# Fitting a helical minibinder to a 2TM domain

The target is a 2TM domain-containing protein from Actinomycetes: MSDIGSHPYPDPLGDEAELRRLALKRLKAKRDLKAHVLAYVAVNAFLVVLWYMTSGGFFWPIFPILGWGIGLAFHVMDVVSPEPGPAEVAAEMERLRRPSGV

The starting design is a 91-residue minibinder: SEEELEEEEKELEKFERFVEGVINFFKSLVPIVLFHAEKNGKNSKKAKAVLKLLLSLIDFLEDVLEDTRRERRAVRRLREAEEREREAASQ

The two are predicted to dock like this:
């Protein structure tokens, strides 16, 4: 019957404003990814149409598809991977304090 | 706050209009691709493949548009809920 709750690991304890801020941040990150995907798809689809209408020979749109596609893949990975929790961030910061950790 | 939600709603509206513009642009390319295929007498396989690409892209963008509209409506409902709470507290 003890209240030995794990603190400070839980995020905002009873702080609805902090929970709301985190939710908005995640929604904005997903929207930024959607905008990036839309730009990627629109530009490359236009280039494919242009390739067809000009020559239909060498498939030169492959270059922007692959070049920009690598950047989009990193953006997708960044959004899909959840952010570390506050406790995880604090632990990583402590590890990076080399002068005291040697 | 109500102001942050209002700003988010406006940003979503701007994005929605942008997506609508992109959809309309690609819809306008459909008759151009068809005209180009007829004019040149080219292999209908290539014309069908490009047309299928365009139609698939338009369908994808329509889904993005609908998702954006749902998100904007959700943000508006949150703003209206905060408005009702504020009004109830001031009575």
């Amino acid at each position: 019957m003890s209240d030995i709750g794990s603190h400070p690991y839980p995020d905002p304890l009873g702080d609805e404003a902090e929970l709301r801020r985190l939710a908005l941040k995640r929604l904005k990150a997903k929207r930024d990814l959607k905008a990036h995907v839309l730009a990627y798809v629109a530009v490359n689809a236009f280039l494919v149409v242009l390739w067809y209408m000009t020559s239909g020979g060498f498939f030169w749109p492959i270059f922007p598809i692959l070049g920009w596609g690598i950047g989009l893949a990193f953006h997708v990975m960044d959004v899909v991977s959840p952010e570390p929790g506050p406790a995880e961030v604090a632990a990583e910061m402590e590890r990076l304090r080399r002068p005291s950790g040697v | 706050s109500e102001e942050e939600l209002e700003e988010e709603e406006k940003e979503l509206e701007k994005f929605e209009r942008f997506v609508e513009g992109v959809i309309n642009f690609f819809k306008s390319l459909v008759p151009i691709v068809l005209f180009h295929a007829e004019k040149n007498g080219k292999n209908s396989k290539k014309a069908k493949a490009v047309l299928k690409l365009l139609l698939s892209l338009i369908d994808f963008l329509e889904d993005v548009l609908e998702d954006t509209r749902r998100e904007r409506r959700a943000v508006r409902r949150l703003r209206e809920a905060e408005e009702r709470e504020r009004e109830a507290a001031s009575q």

The site is long and mostly helical. One end is rich in positive charge, from target R20, K28, K30, R31 and K34. A hydrophobic stretch follows, running from target V37 and L38 to W51, Y52 and M53, before a loop begins at target G56. The binder has two helices to lay against this surface.

Nothing here is measured in a lab: both the structures and the effects of the replacements are computed predictions. Each trial modifies the best design so far and is compared with it. Residues belong to the binder unless marked as the target's.

## Trial 1: F25Y and L29V

Together, F25Y and L29V are predicted to diminish binding. Both lie in the first helix, where one adds a hydroxyl to an aromatic ring and the other shortens a hydrophobic side chain. Neither this variant nor the starting design docks reliably, so contacts cannot explain the loss.

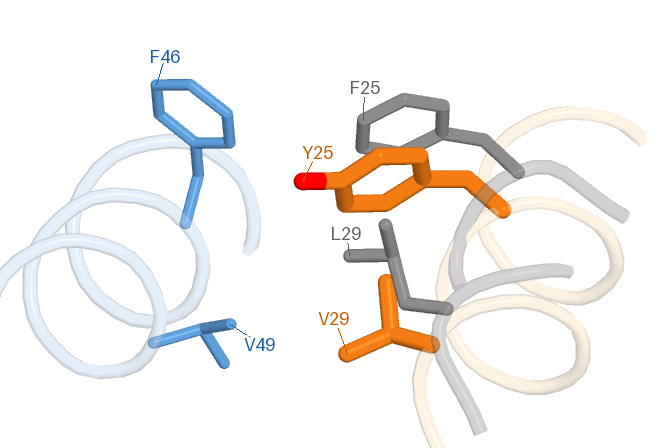
F25Y and L29V near target F46 and V49, with old side chains in gray, new ones in orange and target residues in blue. Only one of the repeated predictions is pictured each time, with dashes for its possible hydrogen bonds; the text follows the consensus of the predictions, so the two can differ.

## Trial 2: K46L and L53V

K46L with L53V, both in the second helix, gives a poorer predicted binder. The pair removes a positive charge and introduces a valine, which suits helices less well than leucine. With the binder's placement still uncertain, neither can be tied to a lost contact.

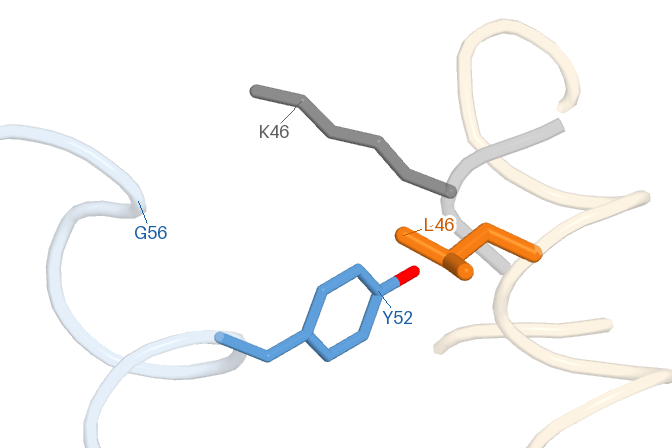
K46L beside target Y52 and G56.

## Trial 3: E8Q and F18L

E8Q and F18L leave predicted binding about the same, and neither is kept. The first helix gives up a negative charge and an aromatic ring without finding a definite position on the target.

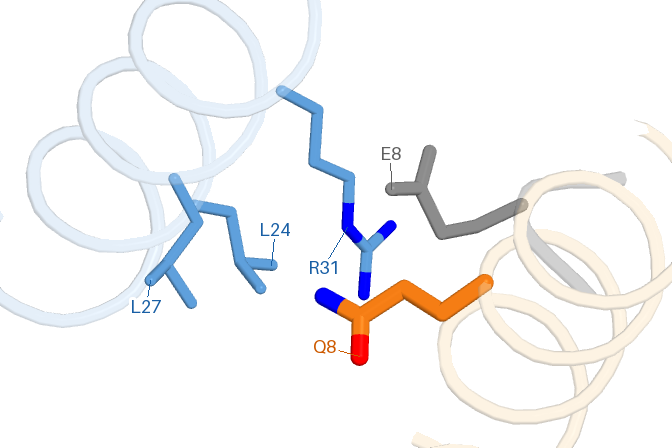
E8Q with target L24, L27 and R31.

## Trial 4: E11Y and F15H

With E11Y and F15H, the design is expected to be a weaker binder. On neighbouring turns of the first helix, an acid becomes aromatic and a hydrophobic ring becomes smaller and more polar. The docking is too uncertain to show which matters.

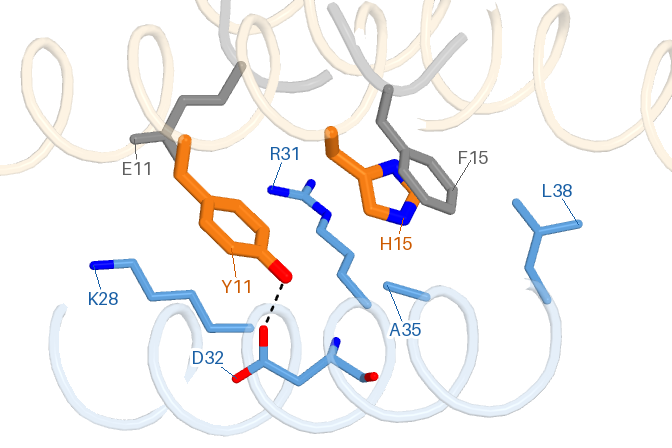
E11Y and F15H near target K28, R31, D32, A35 and L38.

## Trial 5: F15V

F15V alone is predicted to diminish binding. There are no dependable contacts to compare, but this result and the previous one suggest that position 15 prefers a large hydrophobic ring.

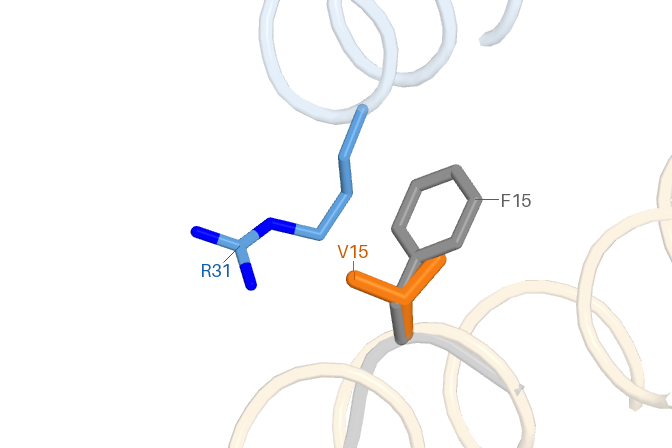
F15V near target R31, with the old binder superimposed on the new pose.

## Trial 6: V50R

V50R makes a poorer predicted binder. A small hydrophobic side chain in the second helix becomes long and charged. That could be costly in nonpolar surroundings, although the complex is too ill-defined to confirm it.

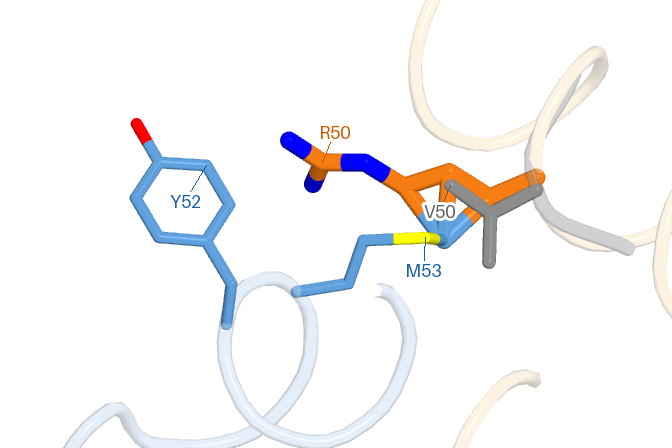
V50R near target Y52 and M53, with the old binder superimposed on the new pose.

## Trial 7: K46W

Predicted binding is essentially unchanged by K46W. Exchanging the flexible lysine for a broad indole ring does not settle the binder on the target, and the starting sequence remains the best design so far.

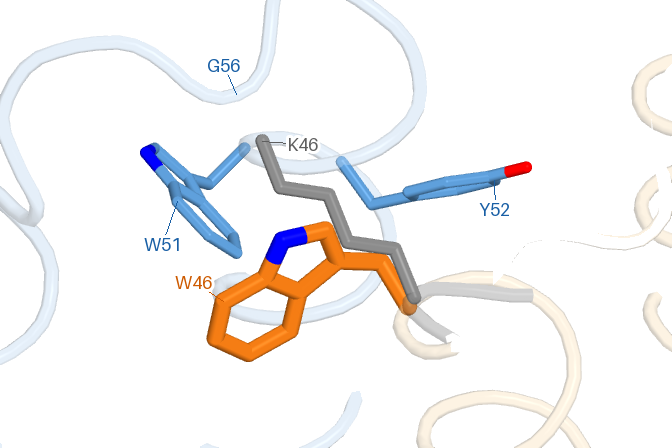
K46W beside target W51, Y52 and G56.

## Trial 8: L51A and E71D

L51A and E71D, both in the second helix, are predicted to boost binding greatly, and both are carried forward. The binder now takes up a well-defined position. D71 rests against target L27 and K30 and forms salt bridges with target K30 and K34, while A51 makes no consistent contact with the target.

An acid suits that pair of lysines, but glutamate carries the same charge, so any advantage of aspartate presumably comes from its shorter reach. The smaller A51 might also change how the binder's helices sit together. Because the replacements arrive as a pair, neither can claim the gain.

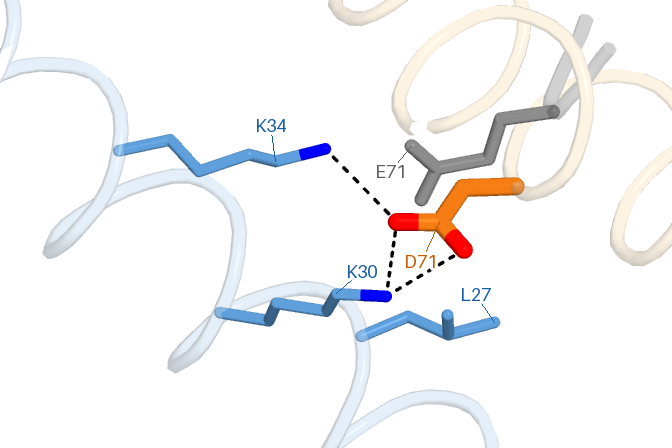
E71D with target L27, K30 and K34.

## Trial 9: L78K

The L78K variant is expected to be a much weaker binder. L78, late in the second helix, only grazes target R20 and A23, yet with lysine there the defined docking is lost. A positive charge beside target R20 is a plausible cause, since even a lightly engaged position feels its neighbours' charges.

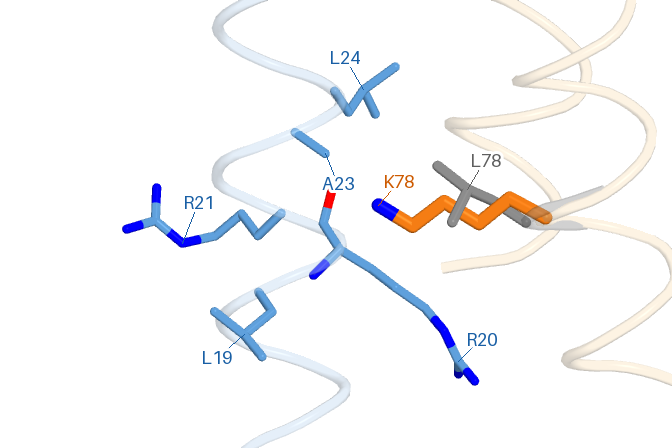
L78K near target R20, A23 and L24, with the variant superimposed on the earlier design's pose.

## Trial 10: L12Y and N24D

L12Y with N24D makes little difference to predicted binding, and the pair is set aside. In the first helix, L12 lies against target R31. Tyrosine keeps that contact and adds a hydrogen bond to the backbone of target L27, while position 24 has no lasting target contact in either form.

Nearby, E8 gains a salt bridge with target K28 and E11 loses its contact with target R31. Gains and losses may simply cancel.

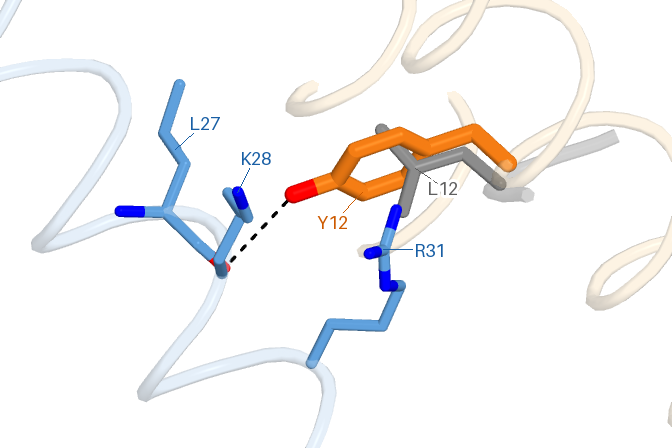
L12Y with target L27, K28 and R31.

## Trial 11: F26Y and T68F

Combining F26Y and T68F yields a poorer predicted binder. F26 sits against target A42, A45 and F46. Tyrosine hydrogen-bonds to the backbone of target A42 and F46, but retains close packing only with target A42. On the second helix, F68 leans on target K34 where threonine offers it a hydrogen bond.

Other contacts shift too: F15 leaves target K34 and L38 for target R31, for example. The pair puts a polar group on a hydrophobic patch and takes one away from a lysine, and either could be responsible.

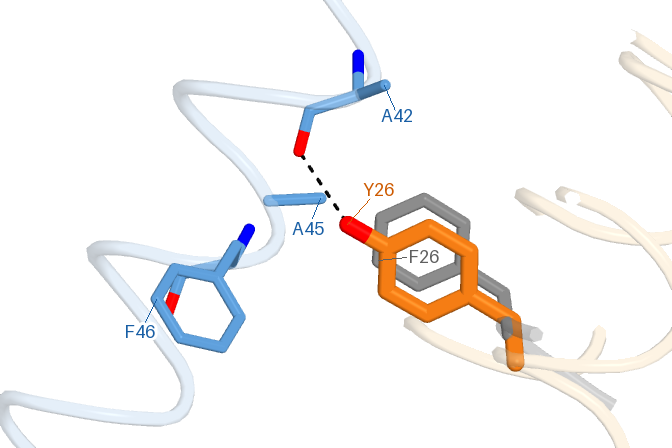
F26Y against target A42, A45 and F46.

## Trial 12: E82Q

E82Q is predicted to diminish binding. Near the end of the second helix, E82 lies along target R20 and forms a salt bridge with it, whereas glutamine hardly reaches that arginine. The two side chains are nearly the same size, which points to the charge as the useful feature.

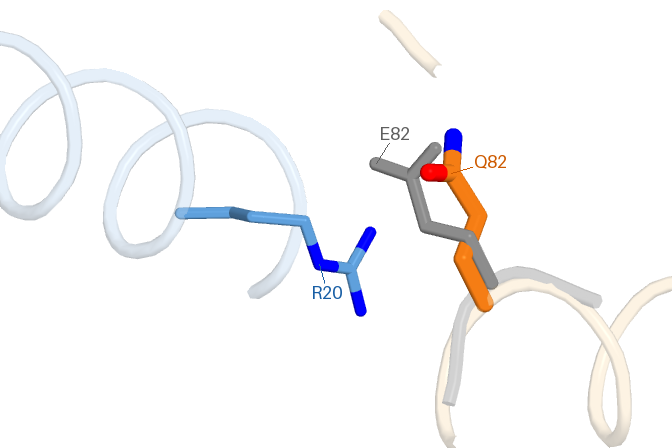
E82Q beside target R20.

## Trial 13: K46L and E82V

K46L together with E82V gives a far poorer predicted binder. K46 contacts target Y52 and donates a hydrogen bond to the backbone of target G56. Leucine nestles against target W51 and Y52 but cannot make that bond. V82, meanwhile, loses the salt bridge and most of the contact with target R20. Removing a polar anchor at each end of the interface may explain the size of the loss.

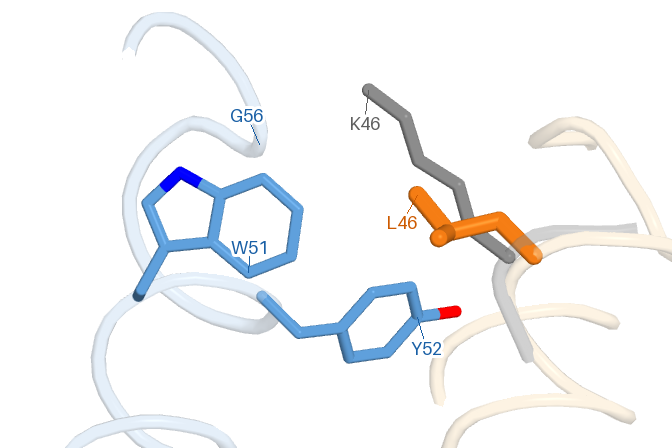
K46L with target W51, Y52 and G56.

## Trial 14: K46Y

With K46Y alone, the design is expected to be a weaker binder. Tyrosine meets target W51 and Y52, and L61 gains a contact with target L38, but the hydrogen bond to target G56 disappears. Extra packing apparently does not repay the loss of the lysine's amino group. The neutral result for K46W came in a design without settled docking, which may have had no such bond to lose.

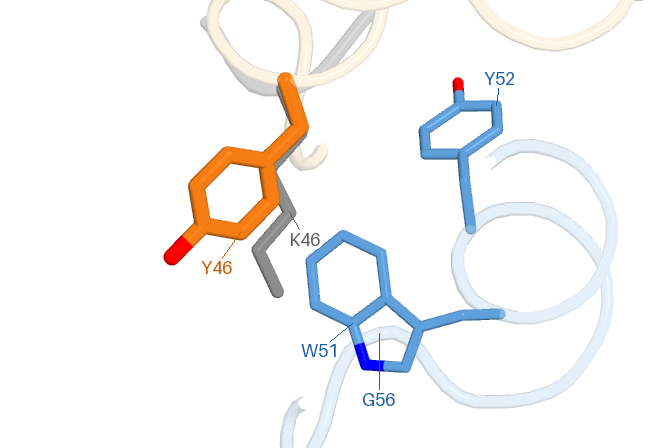
K46Y with target W51, Y52 and G56.

## Trial 15: F15Y and D67N

F15Y and D67N are predicted to diminish binding sharply. In the best design so far, F15 lies across target K34, A35 and L38, and D67 forms salt bridges with target K30 and K34. The variant can no longer be placed reliably. Both replacements look conservative, but both alter the surroundings of target K34, and the added hydroxyl, the missing charge or both could be at fault.

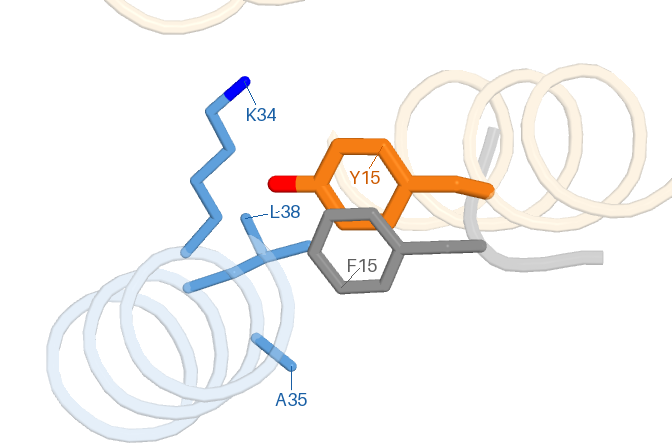
F15Y near target K34, A35 and L38.

## Trial 16: A47M and E85W

A47M with E85W produces a much poorer predicted binder, again without a definite placement. At opposite ends of the second helix, A47 sits against target Y52, and E85 pairs with target R20 despite the like charge of target E16 nearby. Methionine may crowd the tyrosine, and tryptophan cannot form the salt bridge, but their effects cannot be separated.

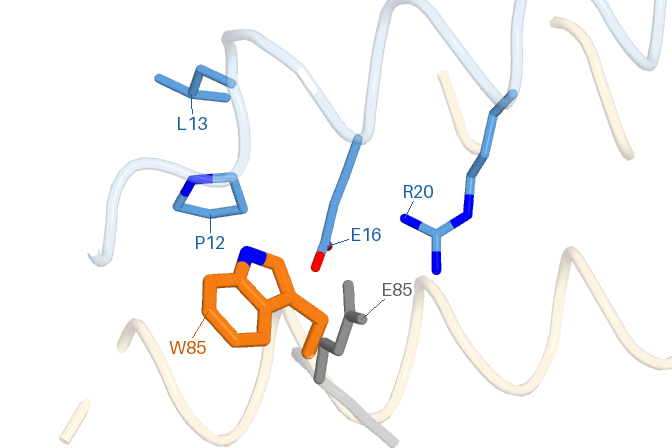
E85W near target P12, L13, E16 and R20.

## Trial 17: L12Y and A47G

L12Y paired with A47G is predicted to boost binding, and this becomes the best design so far. Y12 again keeps the contact with target R31 and hydrogen-bonds to the backbone of target L27. As in trial 10, E8 gains its bridge to target K28 and E11 lets go of target R31.

G47 only brushes target Y52, while V50 now reaches target V49 and L78 reaches target L24. Removing the alanine's methyl group may let the second helix settle closer. The contrast with trial 10 hints that glycine helps, but N24D could have masked a benefit of tyrosine there.

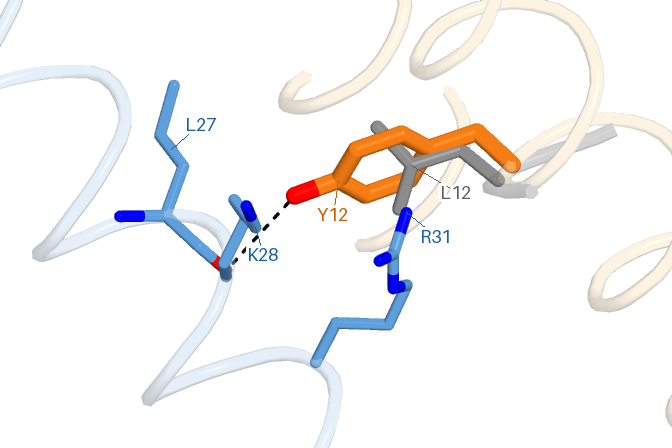
L12Y beside target L27, K28 and R31.

## Trial 18: F18H

F18H gives a better predicted binder and is kept. F18 presses against target L38, whereas histidine makes only glancing contact. Farther along the first helix, V19 now meets target L38, V22 meets target A42 and F26 meets target V41. The smaller ring may allow these neighbours to close in, trading one local contact for a better fit over several turns.

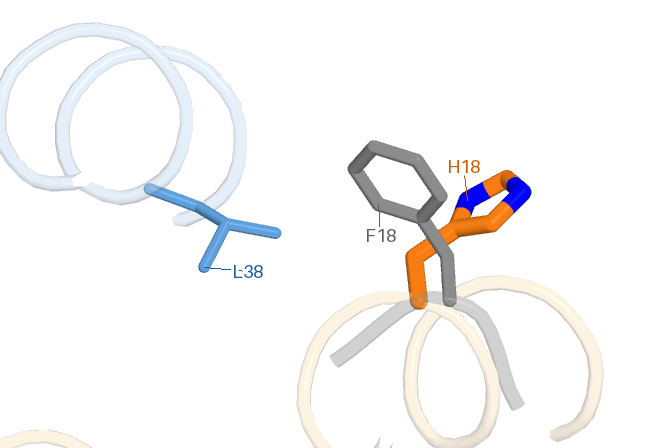
F18H beside target L38.

## The resulting design

The best design overall carries L12Y, F18H, A47G, L51A and E71D. It has a confidently modelled interface and is expected to be a far stronger binder than the starting design.

Its sequence is: SEEELEEEEKEYEKFERHVEGVINFFKSLVPIVLFHAEKNGKNSKKGKAVAKLLLSLIDFLEDVLEDTRRDRRAVRRLREAEEREREAASQ

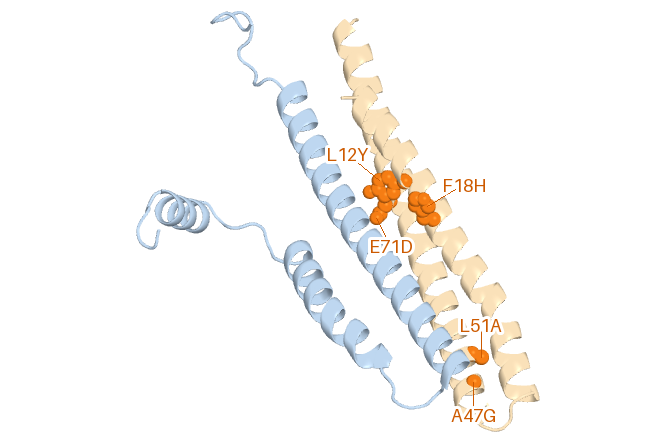
The whole final complex, with the target in pale blue, the binder in pale orange and the side chains that differ from the start as orange spheres.

## What this target wants

The predictions favor acids along the target's basic stretch. D67 and D71 pair with target K30 and K34, supported by a hydrogen bond from T68. E8 pairs with target K28 and R31, and nearby Y12 reaches the backbone of target L27. E82 and E85 both meet target R20, although only E85 retains the salt bridge in the final model.

Across the middle, they favor nonpolar side chains: phenylalanines at 15, 25, 26 and 60, with V19, V22, V33, V50, L54, L57 and L61 covering the target's hydrophobic stretch. At the loop end, hydrogen bonds join H36 and the A37 backbone to target Y52, N43 to the backbone of target S55, and K46 to that of target G56. Less bulk is favored at 18, and possibly at 47 and 51, where the smaller residues were tested only in pairs.

The predictions argue against neutralizing E82, placing a positive charge at 78 or 50, shrinking F15, or trading the K46 hydrogen bond for more packing. Paired replacements also cast doubt on adding hydroxyls to F15 or F26, removing the acids at 67 or 85, and adding bulk at 47 or 68.